Side-chain replacements in a nanobody against an ACT domain protein

Target, an ACT domain-containing protein from Eubacteriales: MERTLRAFIPNEPEVMMRVLALLKRKGYQMSKILMEESTMEAGAWLHITFNAESPLFSGAVNTLCKVVDVSAVEEVD

Starting nanobody: QVQLVESGGGLVQAGGSLRLSCAASGIIVSKQVMGWYRQAPGKERELVAGIRGGDGSTYYADSVKGRFTISRDNAKNTVYLQMNSLKPEDTAVYYCAAGISLNSPWQYWGQGTQVTVSS

Predicted starting complex, target first:
């Protein structure tokens, strides 16, 4: 079963690229990537769908939370 | 290493108030979903209140709506549960938890703090 995280970041392509490059460098396999500008706050939700069999999902959460530009991380069902 | 340390529990008379604190280390409370669970003797652990990362939107169980308030202090990396108008049925061990969704298994749990409400 695939799982999707969303991370709140500045709406800047450079930040999105840094986050994705970090996750790829740590070995995460991402099947879907979507960025949605927020209507309520300055910034965007970056949605990342991971392969459901990866034992690294909790590691992905921890990785995203350590990025200074990531202000929130949550799972989307 | 993630640690969640609850405090503020105790004995209180019905109608009284308590504020529980959950001091977190190893995570940033403003970036994750935080919650308070309780477990009364012989019952299943239940989610009482939650607060989402980012905008801080909240969830409350029907049994505590209007009486309990979850909040956080990002500078202290601490989550609070203000419990007002306490009833004997609120007696339980209260646990702080951290996760990524109100509906997903929670990643980290505190050791719990006892709240006892006498009639």
């Amino acid at each position: 079963m695939e799982r999707t995280l969303r991370a709140f970041i500045p709406n800047e392509p450079e930040v999105m690229m840094r986050v994705l490059a970090l996750l790829k460098r740590k070995g995460y396999q991402m099947s879907k990537i979507l960025m949605e500008e927020s209507t309520m706050e300055a910034g965007a939700w970056l949605h990342i769908t991971f392969n459901a069999e990866s034992p690294l999902f909790s590691g992905a959460v921890n990785t995203l939370c350590k990025v200074v530009d990531v202000s929130a991380v949550e799972e989307v069902d | 290493q993630v640690q969640l340390v609850e405090s503020g529990g105790g004995l209180v008379q019905a109608g009284g108030s308590l504020r529980l604190s959950c001091a977190a280390s190893g995570i940033i409370v403003s970036k994750q979903v935080m919650g308070w669970y309780r477990q009364a003797p012989g019952k299943e652990r239940e989610l009482v209140a939650g607060i989402r990362g980012g905008d801080g939107s909240t969830y409350y169980a029907d049994s505590v709506k209007g009486r309990f308030t979850i909040s956080r202090d990002n500078a202290k990396n601490t989550v609070y549960l203000q419990m007002n108008s306490l009833k004997p049925e609120d007696t339980a061990v209260y646990y702080c938890a951290a996760g990524i969704s109100l509906n997903s298994p929670w990643q980290y749990w505190g050791q719990g703090t006892q709240v006892t409400v006498s009639s």

The target's site spans a helix (Phe57, Ser58, Val61, Asn62, Cys65), a loop (Val67, Val68, Val70) and a strand running from Ser71 through Glu74 and Glu75 to Val76. Its Arg3, Arg6, Glu41 and Asp77 lie nearby.

All structures and binding effects here come from calculation, not experiment. Each candidate is made from, and compared with, the best design so far, called the incumbent. Residues belong to the nanobody, numbered sequentially, unless assigned to the target.

1. Problem: What does I100R+N103D do in CDR3? Solution: It is predicted to destabilize the complex greatly and is discarded. No reliable pose emerges. Ile100 rests against target Phe57, Val61 and Glu75, a partly hydrophobic patch that may suit arginine poorly. Asp103 could also repel target Asp77, which Asn103 grazes.

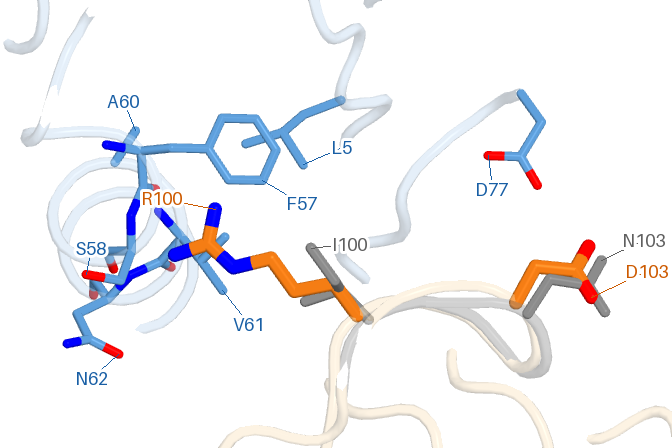
I100R+N103D overlaid on the incumbent's pose near target Phe57, Val61 and Asp77, with old side chains gray, new ones orange and target residues blue. Each close-up shows one of several predicted models, with close polar atoms joined by dashes; the discussion ignores those that don't recur across predictions.

2. Problem: How does I28F+K31E+Y108R fare? Solution: The calculation strongly disfavors it, so the incumbent stays. Its pose is uncertain. Lys31 in CDR1 hydrogen-bonds to the backbone of target Cys65, Val67 and Val70, which a glutamate side chain cannot do. That is a plausible cause, since Ile28 and Tyr108 only brush the target.

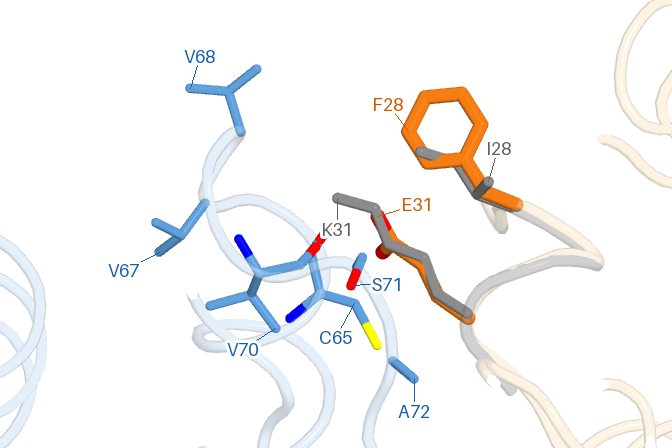
K31E+I28F overlaid on the incumbent's pose near target Cys65, Val67 and Val70.

3. Problem: What follows from Q32N+R52S+I100L, spanning all three CDRs? Solution: Predicted binding diminishes sharply, and the candidate is dropped without a dependable pose. Serine cannot reproduce the salt bridge from Arg52 to target Glu74, and asparagine may fall short of target Cys65, which Gln32 touches.

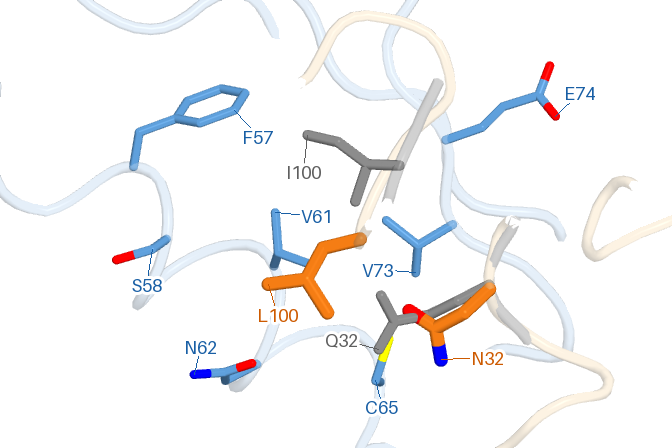
I100L+Q32N overlaid on the incumbent's pose near target Phe57, Val61 and Cys65.

4. Problem: What does R52Y+D55G do in CDR2? Solution: It is disfavored by the calculation and set aside. The binding geometry is unresolved. Asp55 barely reaches target Glu41, so the likelier cost is the positive charge that pairs with target Glu74.

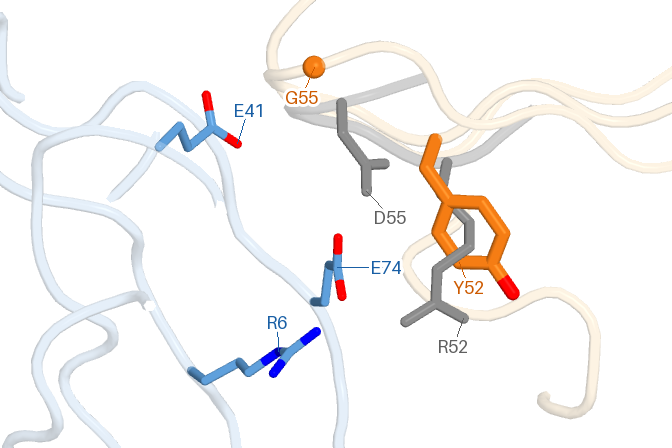
R52Y+D55G near target Arg6, Glu41 and Glu74.

5. Problem: How does I100P+S104T compare? Solution: Predicted binding is essentially unchanged, and the incumbent remains. Pro100 loses target Phe57 but keeps the packing on Val61 and Glu75 and the backbone hydrogen bond to Glu75. Thr104 gives up serine's hydrogen bond to that glutamate, suggesting this contact is dispensable.

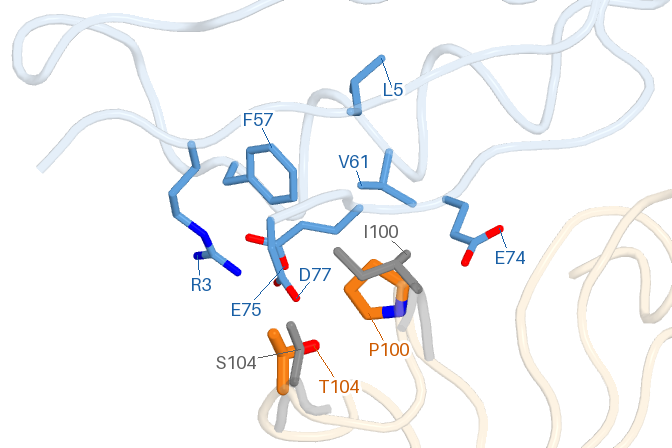
I100P+S104T near target Phe57, Val61 and Glu75.

6. Problem: What about I100L+Y108W in CDR3? Solution: The pair is predicted to destabilize the complex and is not kept. Leucine preserves hydrophobic character, and Tyr108 only skims target Asn62. With no trustworthy pose, the contacts leave this result unexplained.

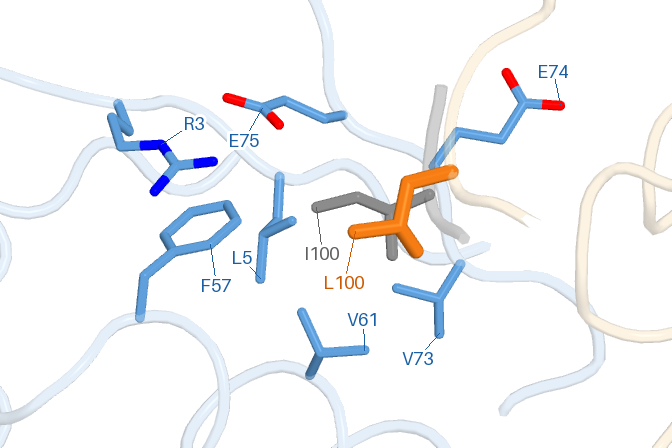
I100L near target Phe57, Val61 and Glu75.

7. Problem: How does CDR2 respond to R52W+G54S? Solution: The calculation disfavors it heavily, leaving the incumbent in place. No convincing pose is found. Tryptophan cannot form the salt bridge to target Glu74, and serine may crowd target Ser71 and Ala72, which Gly54 lightly touches.

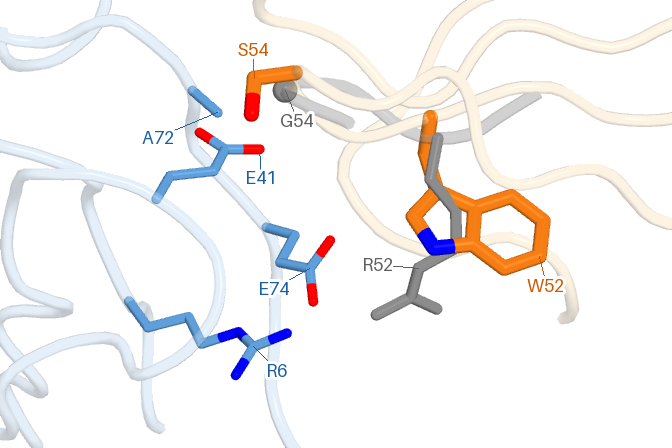
R52W+G54S overlaid on the incumbent's pose near target Ala72 and Glu74.

8. Problem: What does S101R do in CDR3? Solution: It is predicted to boost binding and becomes the incumbent. Serine scarcely reaches target Glu75, whereas arginine lies against it and forms salt bridges to both it and Asp77. Ile100 also gains contact with target Glu74. This lone replacement suggests that a long, positive side chain suits the acidic end of the strand.

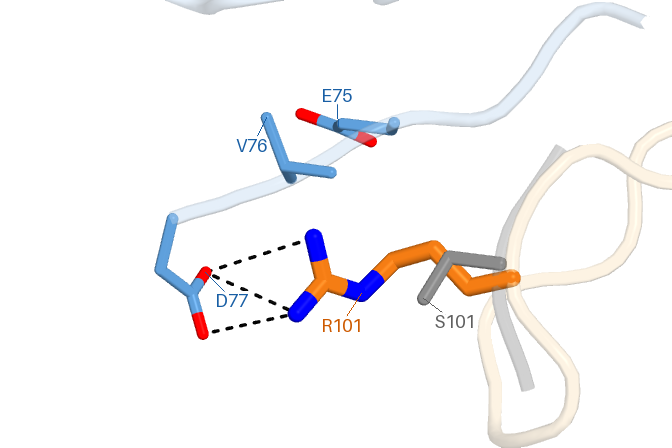
S101R near target Glu75, Val76 and Asp77.

9. Problem: How does S30A+D55N+I100L fare? Solution: The calculation favors it, and all three replacements carry forward. Asn55 removes a negative charge near target Glu41, probably easing repulsion. Leu100 trades target Phe57 for Val73, and Gly54 gains a backbone hydrogen bond to target Ser71. Ala30, like serine, only grazes that residue. Since I100L also appears in disfavored candidates, it cannot claim the credit alone.

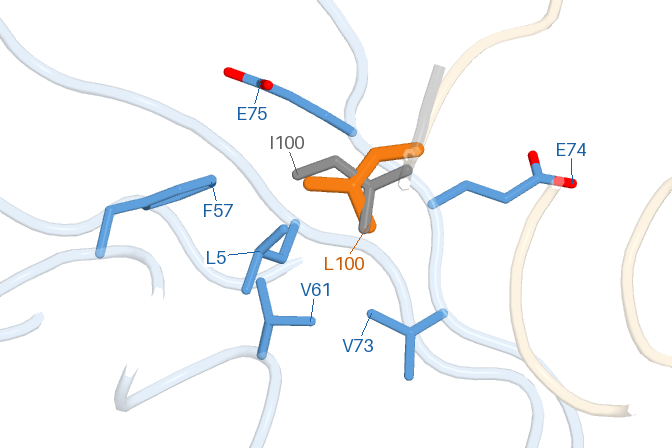
I100L near target Phe57, Val61 and Val73.

10. Problem: What follows from N55G+Y108D? Solution: It is predicted to stabilize the complex and takes over as incumbent. Position 55 still just brushes target Glu41, and neither residue at 108 makes a lasting contact. Ile28 now packs against target Cys65, but the contacts at the replaced positions do not explain the gain.

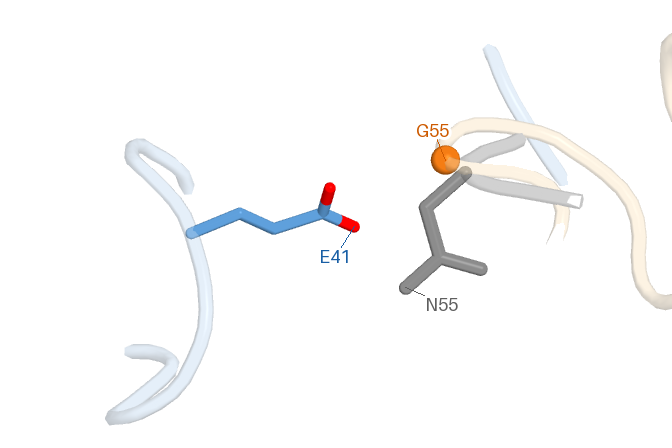
N55G near target Glu41.

11. Problem: What does A30Y+L100A do? Solution: Predicted binding diminishes greatly, so it is discarded. Ala100 keeps its backbone bond but loses target Val61 and Val73, probably leaving the hydrophobic patch underfilled. Tyr30 adds no real contact. The Ile28 packing and Gly54 hydrogen bond also disappear, while Gln107 newly meets target Ser58.

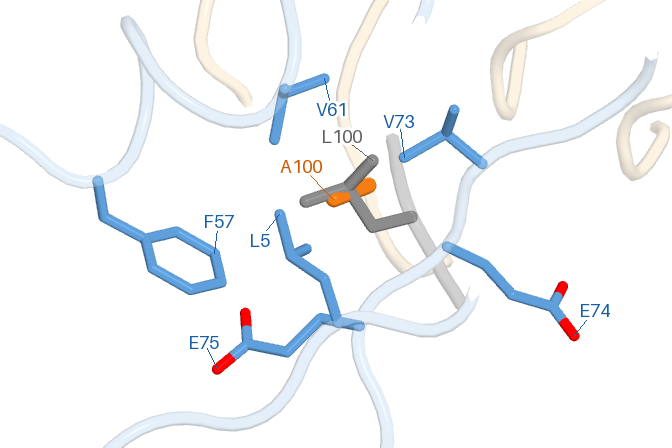
L100A near target Val61, Val73 and Glu75.

12. Problem: How does R52N compare? Solution: It is strongly disfavored by the calculation and is dropped. Asn52 holds no steady contact with the target. As nothing else is replaced, the salt bridge to target Glu74 appears to be worth much more than any relief from repulsion by nearby target Arg6.

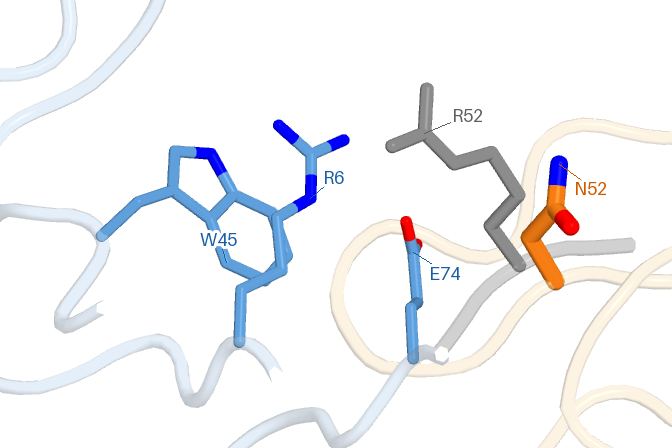
R52N near target Arg6, Trp45 and Glu74.

13. Problem: What about L100Y+N103S in CDR3? Solution: The pair is predicted to boost binding and becomes the incumbent. Tyr100 leaves target Val73 and Glu74 and reaches Phe57 and Ser58, retaining Val61 and Glu75. Ile28 loses its packing on target Cys65. Position 103 has no stable contact before or after, so a ring covering the helix is the likely benefit, though it is not tested alone.

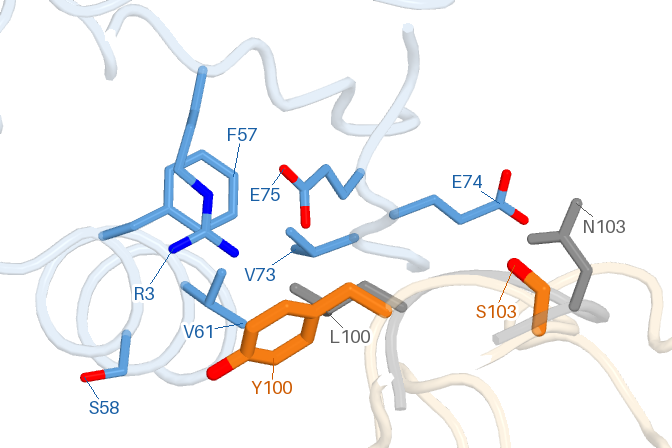
L100Y+N103S near target Phe57, Ser58 and Val61.

14. Problem: How does K31N+Y100H fare? Solution: A large destabilization is predicted, and the incumbent stays. The pose is unreliable. Asparagine lacks the reach and charge that Lys31 brings to the target backbone around Cys65, while histidine offers target Phe57 and Val61 a smaller, more polar ring. Either could contribute.

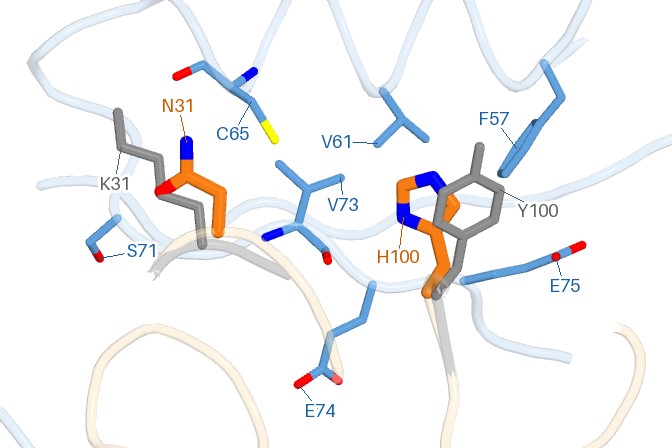
K31N+Y100H overlaid on the incumbent's pose near target Phe57, Val61 and Cys65.

15. Problem: What does R52K+G53D do in CDR2? Solution: The calculation weighs heavily against it, and it is not adopted. No credible pose results. Lysine keeps the charge but lacks arginine's broad hydrogen-bonding tip. Aspartate adds bulk where Gly53 skims target Ser71 and Ala72, and might repel target Glu74.

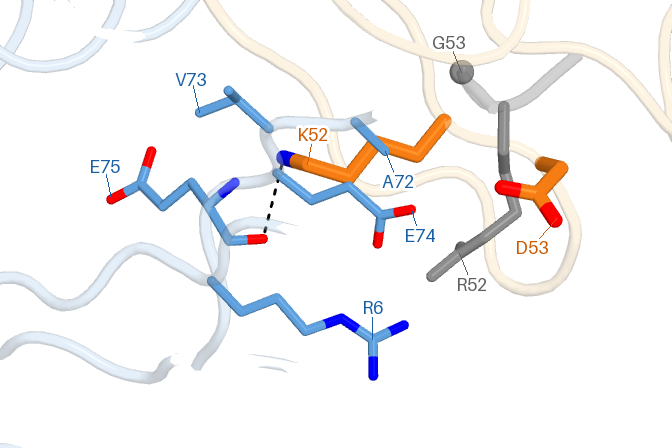
R52K+G53D near target Arg6, Ala72 and Glu74.

16. Problem: How does Q32R+Y100F compare? Solution: It is predicted to diminish binding and is set aside. Arg32 adds target Val61 to its contact with Cys65. Phe100 retains the helix contacts and backbone bond but stops packing on target Glu75. The missing hydroxyl may matter, or the charge beside a hydrophobic surface may be costly.

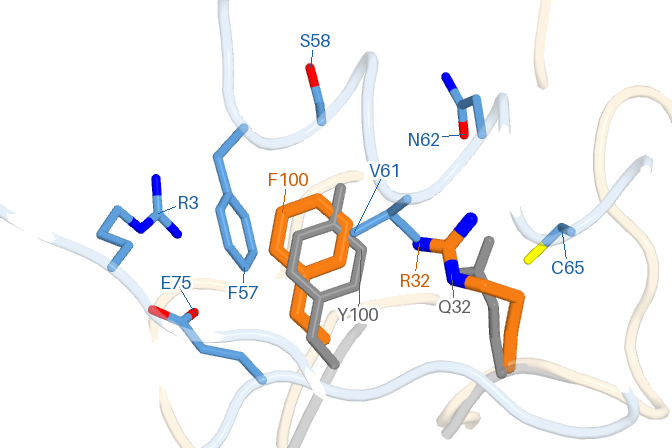
Y100F+Q32R near target Phe57, Val61, Cys65 and Glu75.

17. Problem: What follows from K31P+Q32E+R101Y? Solution: It is predicted to destabilize the complex severely and is discarded. The pose is in doubt. Proline lacks both lysine's amine and a backbone NH, Glu32 brings a charge beside target Cys65, and tyrosine cannot form salt bridges to target Glu75 and Asp77. Any of these might contribute.

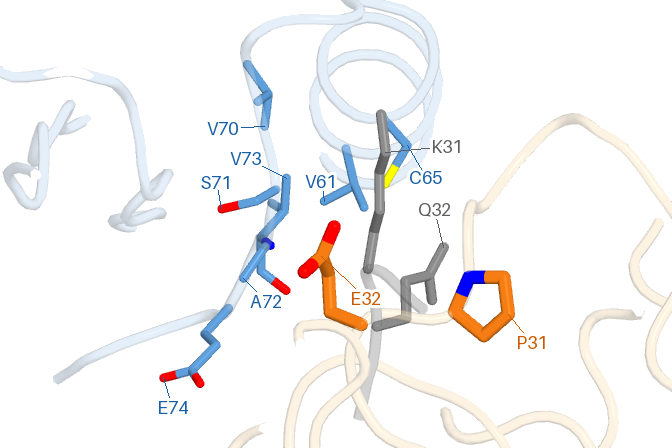
K31P+Q32E overlaid on the incumbent's pose near target Cys65, Val70 and Val73.

18. Problem: What does R52K+G53S do? Solution: The calculation strongly disfavors it, and the incumbent stands. Lys52 preserves the salt bridge to target Glu74, while Ser53 hydrogen-bonds to that glutamate and packs on target Ala72. However, Gly54 loses its backbone bond to target Ser71. A shifted loop may be responsible, though the contacts explain so large a drop only partly.

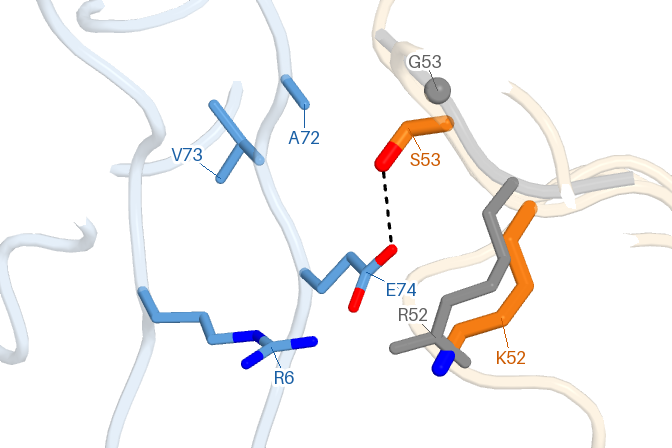
R52K+G53S near target Arg6, Ala72 and Glu74.

The best design overall is candidate 13, which carries S30A+D55G+I100Y+S101R+N103S+Y108D. It has a confidently modelled interface, and the calculation favors it greatly over the start.

Final nanobody: QVQLVESGGGLVQAGGSLRLSCAASGIIVAKQVMGWYRQAPGKERELVAGIRGGGGSTYYADSVKGRFTISRDNAKNTVYLQMNSLKPEDTAVYYCAAGYRLSSPWQDWGQGTQVTVSS

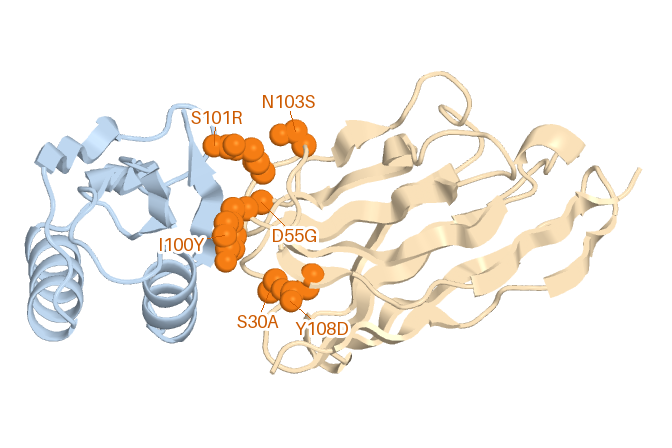
The final complex, with the target pale blue, the nanobody pale orange and side chains that differ from the start as orange spheres.

For this target, the predictions favor positive side chains facing the acidic strand: Arg52 for target Glu74, and Arg101 for target Glu75 and Asp77. These have the clearest support, because each is tested alone. The predictions also favor a substantial side chain at 100, with tyrosine covering target Phe57, Ser58 and Val61 in the best design. Lys31 reaches the target backbone at Cys65, Val67 and Val70, with neutral Gln32 resting on Cys65. Backbone hydrogen bonds from positions 31, 54 and 100 to target Val73, Ser71 and Glu75, respectively, hold the three CDRs along the strand.

On the evidence of combined replacements, the predictions argue against replacing Lys31, placing alanine or arginine at 100, adding side chains to Gly53 or Gly54, and keeping a negative charge at 55 near target Glu41. Even lysine at 52 is disfavored in both pairings tried, so arginine remains the preferred residue there.